# Designing a minibinder for an archaeal ERCC4 domain protein

The target is an ERCC4 domain-containing protein from Archaea.

Target sequence: MILIVDSREQKPYSEYFEKLKYKHELENLKVGDYSIRGYPGFAIERKELNDFIHSITVDRERFEKELLKAQKLEYFAVIIECTIYDIENRRYRSKIHPHSVLSTIFHWNIKYKIPFLFVESRTGGALAVIEMSKAYLKYQSDNNDQYQADI

Starting binder: NSFEDLPMIDQAFPVYLASIEYFKKEMRAAGMTEKEVMAAAQEFADKMADFIDQYSDQFDSYTKEQRKAHLNQMKDLLMKLIAEAKRRHQ

The predicted pose of the binder on its target:
Amino acid sequence: MILIVDSREQKPYSEYFEKLKYKHELENLKVGDYSIRGYPGFAIERKELNDFIHSITVDRERFEKELLKAQKLEYFAVIIECTIYDIENRRYRSKIHPHSVLSTIFHWNIKYKIPFLFVESRTGGALAVIEMSKAYLKYQSDNNDQYQADI
Amino acid sequence: NSFEDLPMIDQAFPVYLASIEYFKKEMRAAGMTEKEVMAAAQEFADKMADFIDQYSDQFDSYTKEQRKAHLNQMKDLLMKLIAEAKRRHQ
């Protein structure tokens, strides 16, 4: 497994991948911040909480266009470096109500059928990218799935 | 209680989003670059969010008359902030 880091990613998880001994390469991605070499149908977008709030307010039109493009992938998710607790406790710069932030996350999960995952921290985000990438490869449709019911 | 506040919050957020798009449209019409528009829009969005937050703290629930007054005050703030942003651009 070779992870792809988008070359435009401002705060890449590359140091976490190196510490955990996961191979990774830089490449320009059409969608998302992370993918897998040879699997262009898989991508993950990373957002800090303040960046996410900017994306759903001031930059809303651009971000929704990105979500529409991402729906064409086999799998796409947004990971947010926060918890529900962080949002509820207004641990962000803006004065918008926490319910408006949470409502957007939950509605867009349904509207776009894109998972929005709370990964708490940068460490949690790096682990999510690793584990979701491993799981994507494991559960690819083939006859060698070790959890098959018949053998 | 957050559940009793939800209808008021749900009513204000779409108006907030629309005000940002109207502000951006006015900044573009004034000849601002996209970088300038987005910076000004972020400042506007912060001030409008602060206004909505302060107004919500004044009441446990809104009557129809209070909701109309809130929307009119949001419109007035929008027009004031548009005028201020245009002056600073000149």

All structures and changes in binding described here are computed predictions, not measurements.

## Binder helices 1 and 3

Design 1, I9H+F13N, shows a predicted loss in affinity against the starting binder, our first reference. Both swaps put polar groups in place of hydrophobic ones on helix 1. His9 still lies against the target's His97 and His99, and Asn13 still meets the target's Ser100, but the binder's Tyr16 loses its packing on target Thr57 and Ile96. The swaps may therefore disturb the seating of the helix beyond their own positions. Both are dropped.

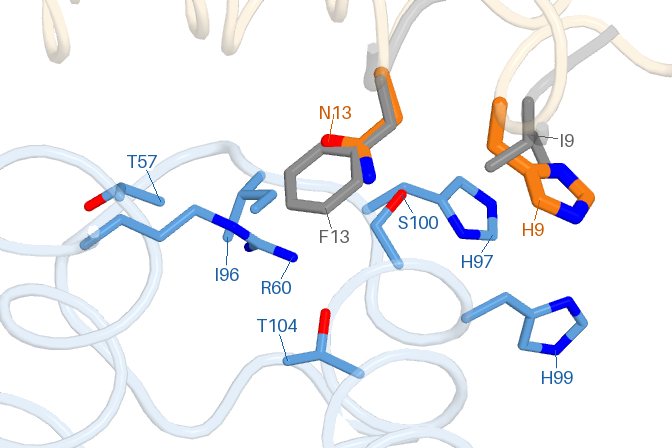
I9H+F13N near target His97, His99 and Ser100, with old side chains in gray, new ones in orange and target residues in blue. The close-ups each come from a single predicted structure, whose polar contacts are dashed; the text follows the consensus of the predictions, so the two can differ.

Design 2 is H70F+H89F, and the predicted verdict is a gain. Both positions are on helix 3, and neither keeps a contact with the target before or after the swap. At the interface, the binder's Asp53 adds packing against target Lys95. The phenylalanines might stabilize the binder's own fold, but the contacts do not explain the gain or say which swap matters. Both are carried forward, and this design becomes the reference.

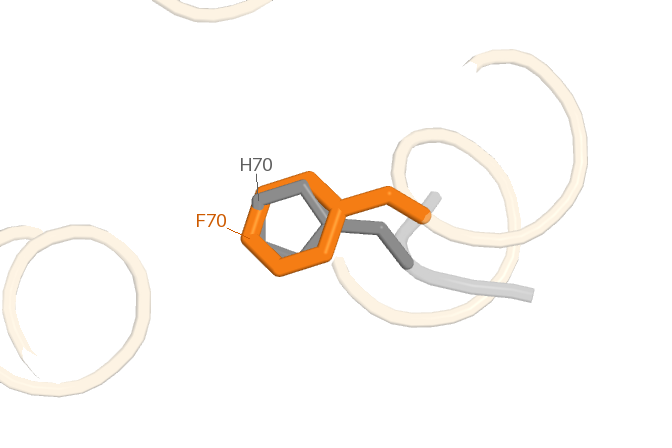
H70F, with no target residue close enough to be drawn.

## Around the target's Val58 and Glu61

In design 3, introducing M38F+A45I sharply decreases predicted affinity. In the reference, Met38 on helix 2 rests against target Val58 and Asp59, while the binder's Ala45 only grazes Val58. The variant has no reliable bound arrangement, so there are no new contacts to read. A rigid ring and a branched side chain may be too bulky where a flexible methionine and a methyl group fit. The reference stays.

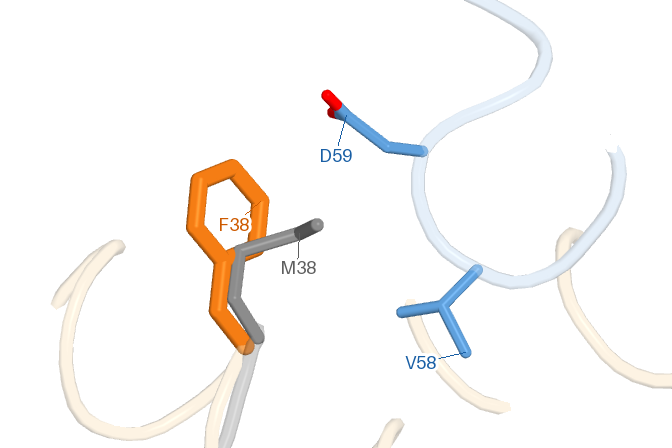
M38F beside target Val58 and Asp59, with the variant laid onto the earlier design's pose.

Design 4, D10L+E21R, computes as negative for binding relative to the reference. On helix 1, Glu21 sits close to the like charge of target Glu61. Arg21 turns that into a salt bridge, and the binder's Lys24 also pairs with Glu61. Meanwhile, Leu10 can only pack against target His99, to which Asp10 makes a hydrogen bond. Perhaps that bond is worth more than the new charge pairs, which gain little if they are exposed to water. Neither swap is tested alone, and neither is kept.

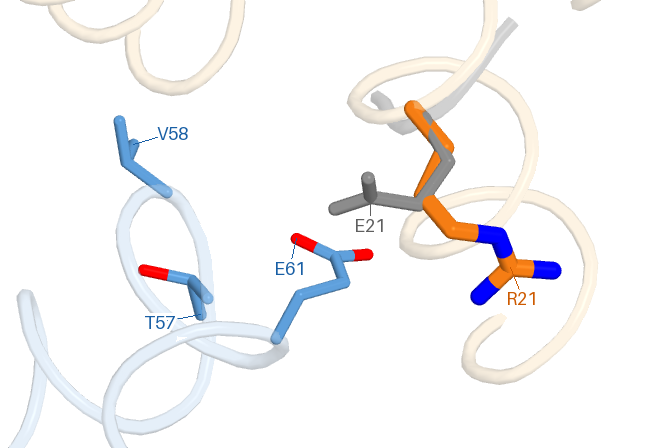
E21R beside target Thr57, Val58 and Glu61.

According to the prediction, design 5, K24M+A49E, binds far worse than the reference. Lys24 on helix 1 donates a hydrogen bond to the backbone of target Val58; Met24 cannot, and hardly reaches that residue. On helix 2, Ala49 packs against target Lys95, whereas Glu49 hydrogen-bonds to target Ser94 and the Lys95 backbone and touches Ile96. The binder's Asp50 also gains a salt bridge to Lys95, and its Glu21 is no longer near target Glu61.

These additions look attractive, but a carboxylate must shed water to enter a tight site. That cost, the missing Lys24 bond, or both could account for the loss. The pair is discarded.

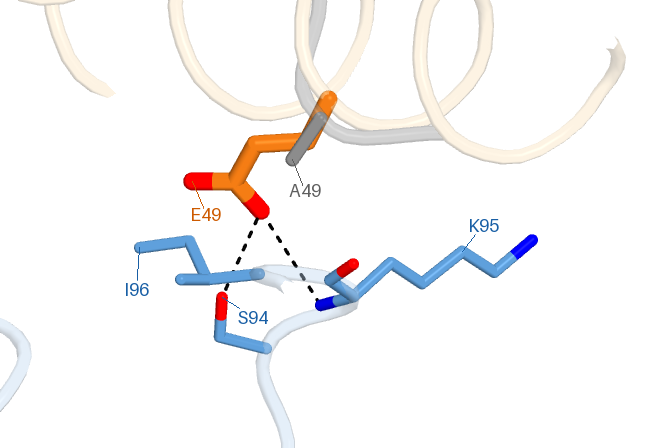
A49E next to target Ser94, Lys95 and Ile96.

## The middle of helix 1 and the end of helix 2

Design 6, F13M+D53L, shows a large predicted loss in affinity. In the reference, Phe13 packs against target Ile96 and Ser100, and the binder's Asp53 forms a salt bridge with target Arg90 while leaning on Lys95. No dependable complex emerges for the variant. Leucine cannot replace the charge pair and methionine lacks the ring's flat surface, so two anchors may be weakened at once. The reference is unchanged.

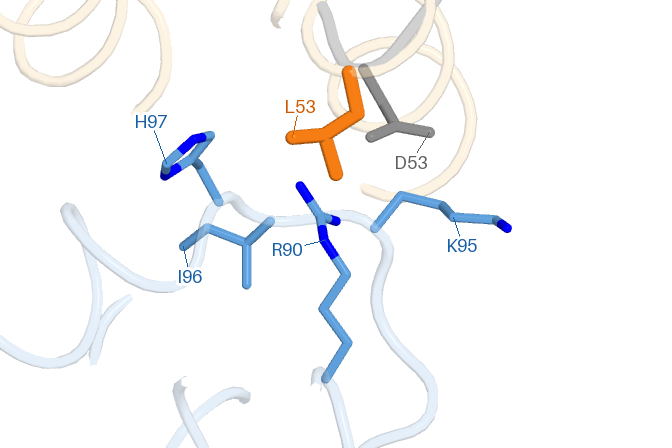
D53L near target Arg90, Lys95, Ile96 and His97, with the variant laid onto the earlier design's pose.

For design 7, L17Q+S56R, the predicted verdict is a heavy loss. Leu17 on helix 1 spans target Thr57 and Arg60, while the more polar Gln17 retains only Arg60. On helix 2, Ser56 just brushes target Arg90 and His97, and Arg56 packs on His97. That added contact brings a positive charge into a region that is already basic. Either this or the lost Thr57 packing could be costly, and both swaps are left behind.

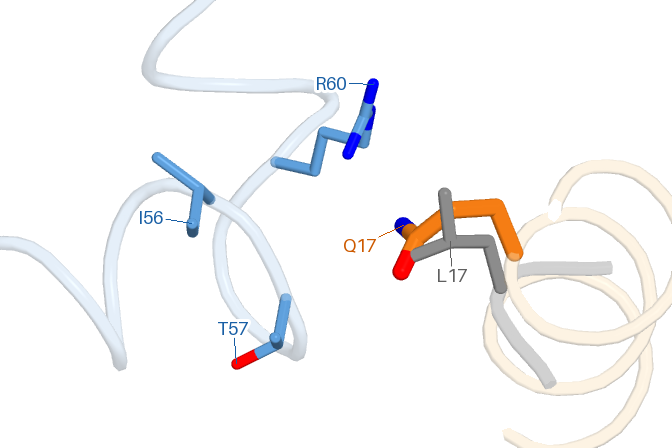
L17Q beside target Ile56, Thr57 and Arg60.

In design 8, introducing F13L+L17F greatly lowers predicted affinity. The ring and the leucine trade places, so the composition is the same. Yet Leu13 keeps target Ser100 without Ile96, and Phe17 keeps target Arg60 without Thr57. Elsewhere, binder Ile9, Gln42 and Asp50 gain packing on target His99, Val58 and Lys95 respectively, while binder Asp53 loses its packing on Lys95. The result suggests that this surface needs particular shapes in particular places, beyond hydrophobicity alone. We keep the reference.

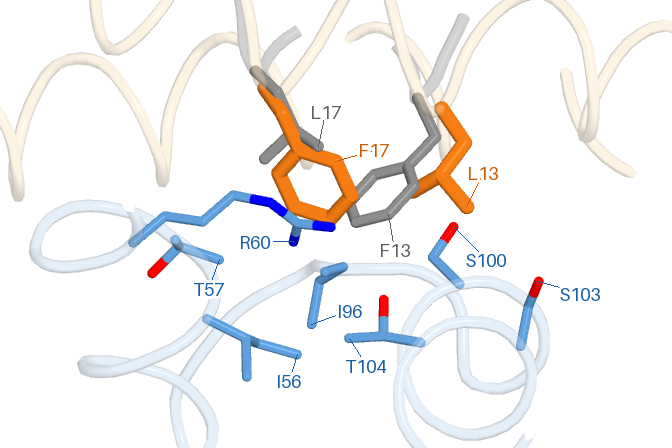
F13L+L17F facing target Thr57, Arg60, Ile96 and Ser100.

## Along helix 2 and across to helix 1

Design 9, M38E+Q42K, computes as unfavorable for binding compared with the reference. Glu38 gives up methionine's packing on target Val58 and Asp59. It forms a salt bridge with target Arg62, but also sits near the negative Asp59. One turn along helix 2, Gln42 hydrogen-bonds to target His54, whereas Lys42 only skims His54 and Val58. The new salt bridge, even with added packing of binder Ile9 on target His99, apparently does not repay these losses. Neither swap is retained.

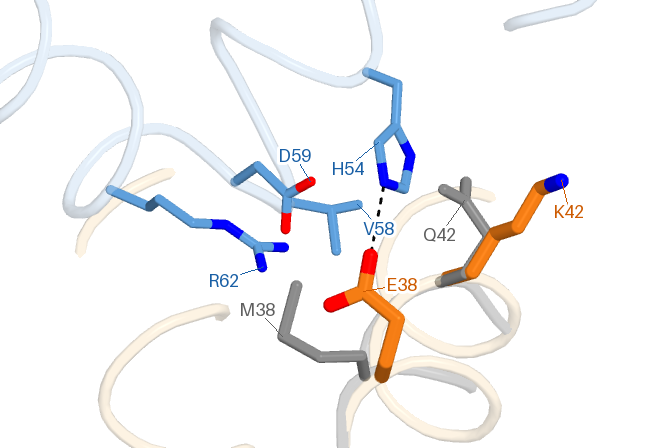
M38E+Q42K among target His54, Val58, Asp59 and Arg62.

The prediction has design 10, E21Y+A49Y, binding much worse than the reference. Tyr21 removes the negative charge near target Glu61, and Tyr49 puts a large ring where alanine fits against target Lys95. The variant cannot be placed on the target with confidence. Crowding at position 49 is a plausible cause and would fit design 5, though Tyr21 may contribute. The reference stands.

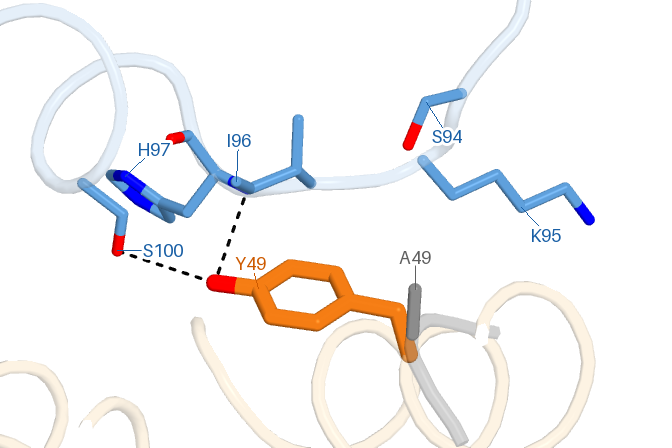
A49Y near target Ser94, Lys95, Ile96 and His97.

Design 11, F13D+A45L, shows a steep predicted drop in affinity. Asp13 puts a short, charged group in place of the ring that covers target Ile96 and Ser100. Leu45 adds bulk where alanine lightly meets target Val58. Again no trustworthy complex is obtained. Both enlargements of Ala45 end this way, which hints at limited room, although each comes with another suspect swap. This pair is dropped too.

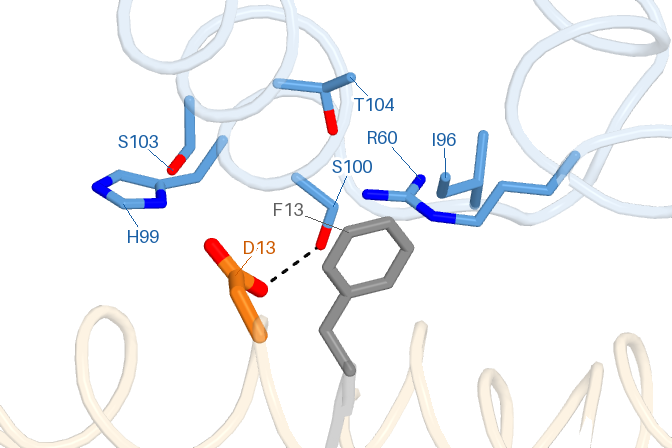
F13D near target Ile96, His99, Ser100 and Ser103.

Design 12 is S2N+D50E, and the predicted verdict is neutral. Position 2, in the binder's opening loop, has no lasting target contact as either serine or asparagine. Glu50 keeps the charge of Asp50 and the same marginal contact with target Lys95. Binder Ile9 picks up target His99, with no evident benefit. Conservative swaps at the fringe seem to be tolerated, but the reference remains as it is.

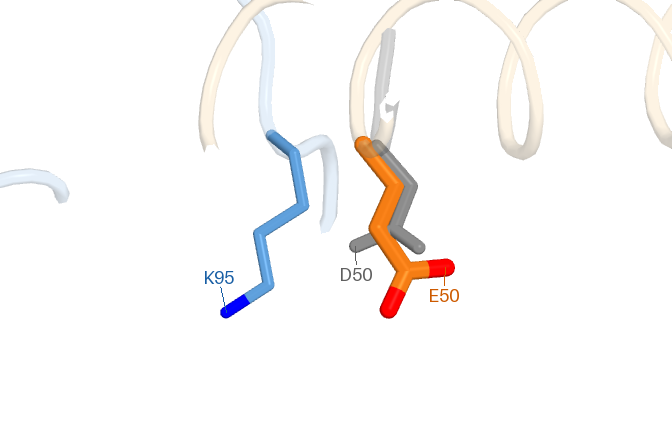
D50E beside target Lys95.

In design 13, introducing I20S+A49D strongly reduces predicted affinity. Ile20 on helix 1 packs against target Thr57; the small Ser20 loses this and only grazes Val58. Asp49 hydrogen-bonds to target Ser94 and packs on Lys95 and Ile96. Binder Asp50 gains a salt bridge to that lysine, and binder Ile9 again reaches target His99. As in design 5, an acid at position 49 adds polar contacts within a poorer design. The cost of burying its charge, a gap at position 20, or both may be responsible. Neither swap goes forward.

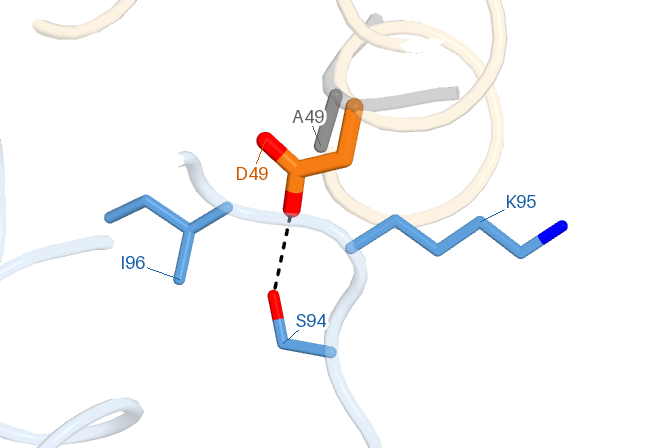
A49D against target Ser94, Lys95 and Ile96.

## Helix 1 against the target's Thr57 and Ile96

Design 14, F13H+L17M, computes as negative for binding against the reference. Met17 preserves leucine's contacts with target Thr57 and Arg60. His13 hydrogen-bonds to target Ser100 and packs on it and Ser103, but leaves Ile96, and the binder's Tyr16 loses target Thr57. The contacts of binder residues 9, 42, 50 and 53 shift as in design 8. The predicted loss is milder than in that design, perhaps because position 17 still reaches Thr57. Even so, the new hydrogen bond does not appear to make up for the lost packing, and the reference holds.

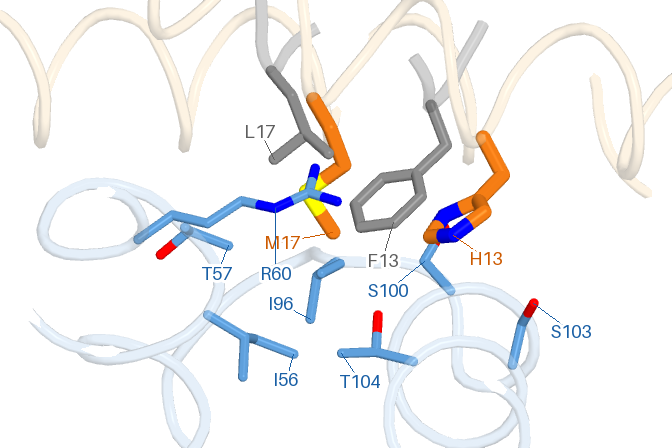
F13H+L17M facing target Thr57, Arg60, Ile96, Ser100 and Ser103.

According to the prediction, design 15, P14E+Y16F, binds better than the reference. Tyr16 packs on target Thr57 alone in the reference, while Phe16 reaches both Thr57 and Ile96. Binder Ile9 also gains target His99. Removing the hydroxyl may let the ring settle more easily against nonpolar surface. Position 14 makes no stable target contact with either side chain, but proline lacks the backbone NH that a helix uses, so glutamate may steady helix 1. The two effects cannot be separated, and both swaps are kept.

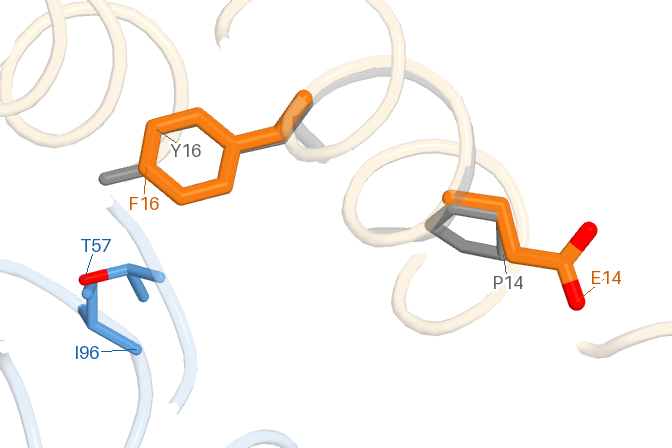
P14E+Y16F, shown with target Thr57 and Ile96.

## What this target wants from a binder

Design 15 is the best overall, carrying P14E+Y16F+H70F+H89F. Its interface is modelled with confidence, and its predicted binding is far better than that of the starting binder.

Final binder: NSFEDLPMIDQAFEVFLASIEYFKKEMRAAGMTEKEVMAAAQEFADKMADFIDQYSDQFDSYTKEQRKAFLNQMKDLLMKLIAEAKRRFQ

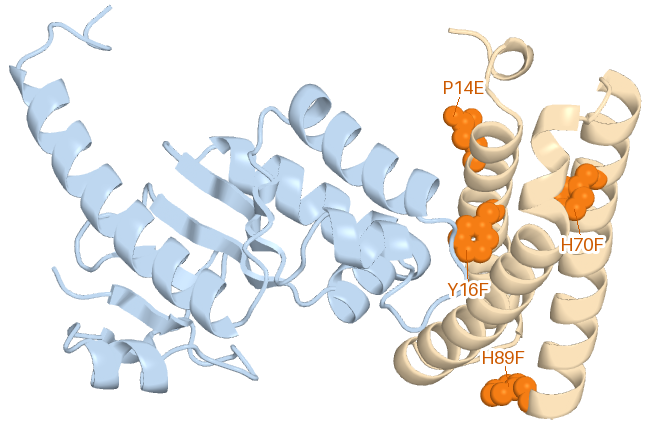
The whole final complex, with the target in pale blue, the binder in pale orange and the side chains that differ from the start as orange spheres.

Since every design changes two positions, the preferences of single residues are inferences. The predictions favor a closely fitted hydrophobic face on binder helix 1: Phe13 at target Ser100, Phe16 across Thr57 and Ile96, Leu17 across Thr57 and Arg60, and Ile20 on Thr57, with Ile9 against target His97 and His99. On binder helix 2, they favor a flexible, nonpolar Met38 at target Val58 and Asp59, and small alanines at positions 45 and 49.

Around this packing, the favored designs retain hydrogen bonds from binder Asp10 to target His99, binder Lys24 to the target's Val58 backbone, and binder Gln42 to target His54, along with the salt bridge from binder Asp53 to target Arg90. Away from the target, they carry Glu14 in place of proline and the phenylalanine pair on helix 3.

The predictions argue against replacing the binder's Phe13, enlarging Ala45 or Ala49, and giving up packing on target Thr57 or Ile96. They also discourage trading fitted packing or existing hydrogen bonds for new salt bridges, since every design that adds one is predicted to bind worse.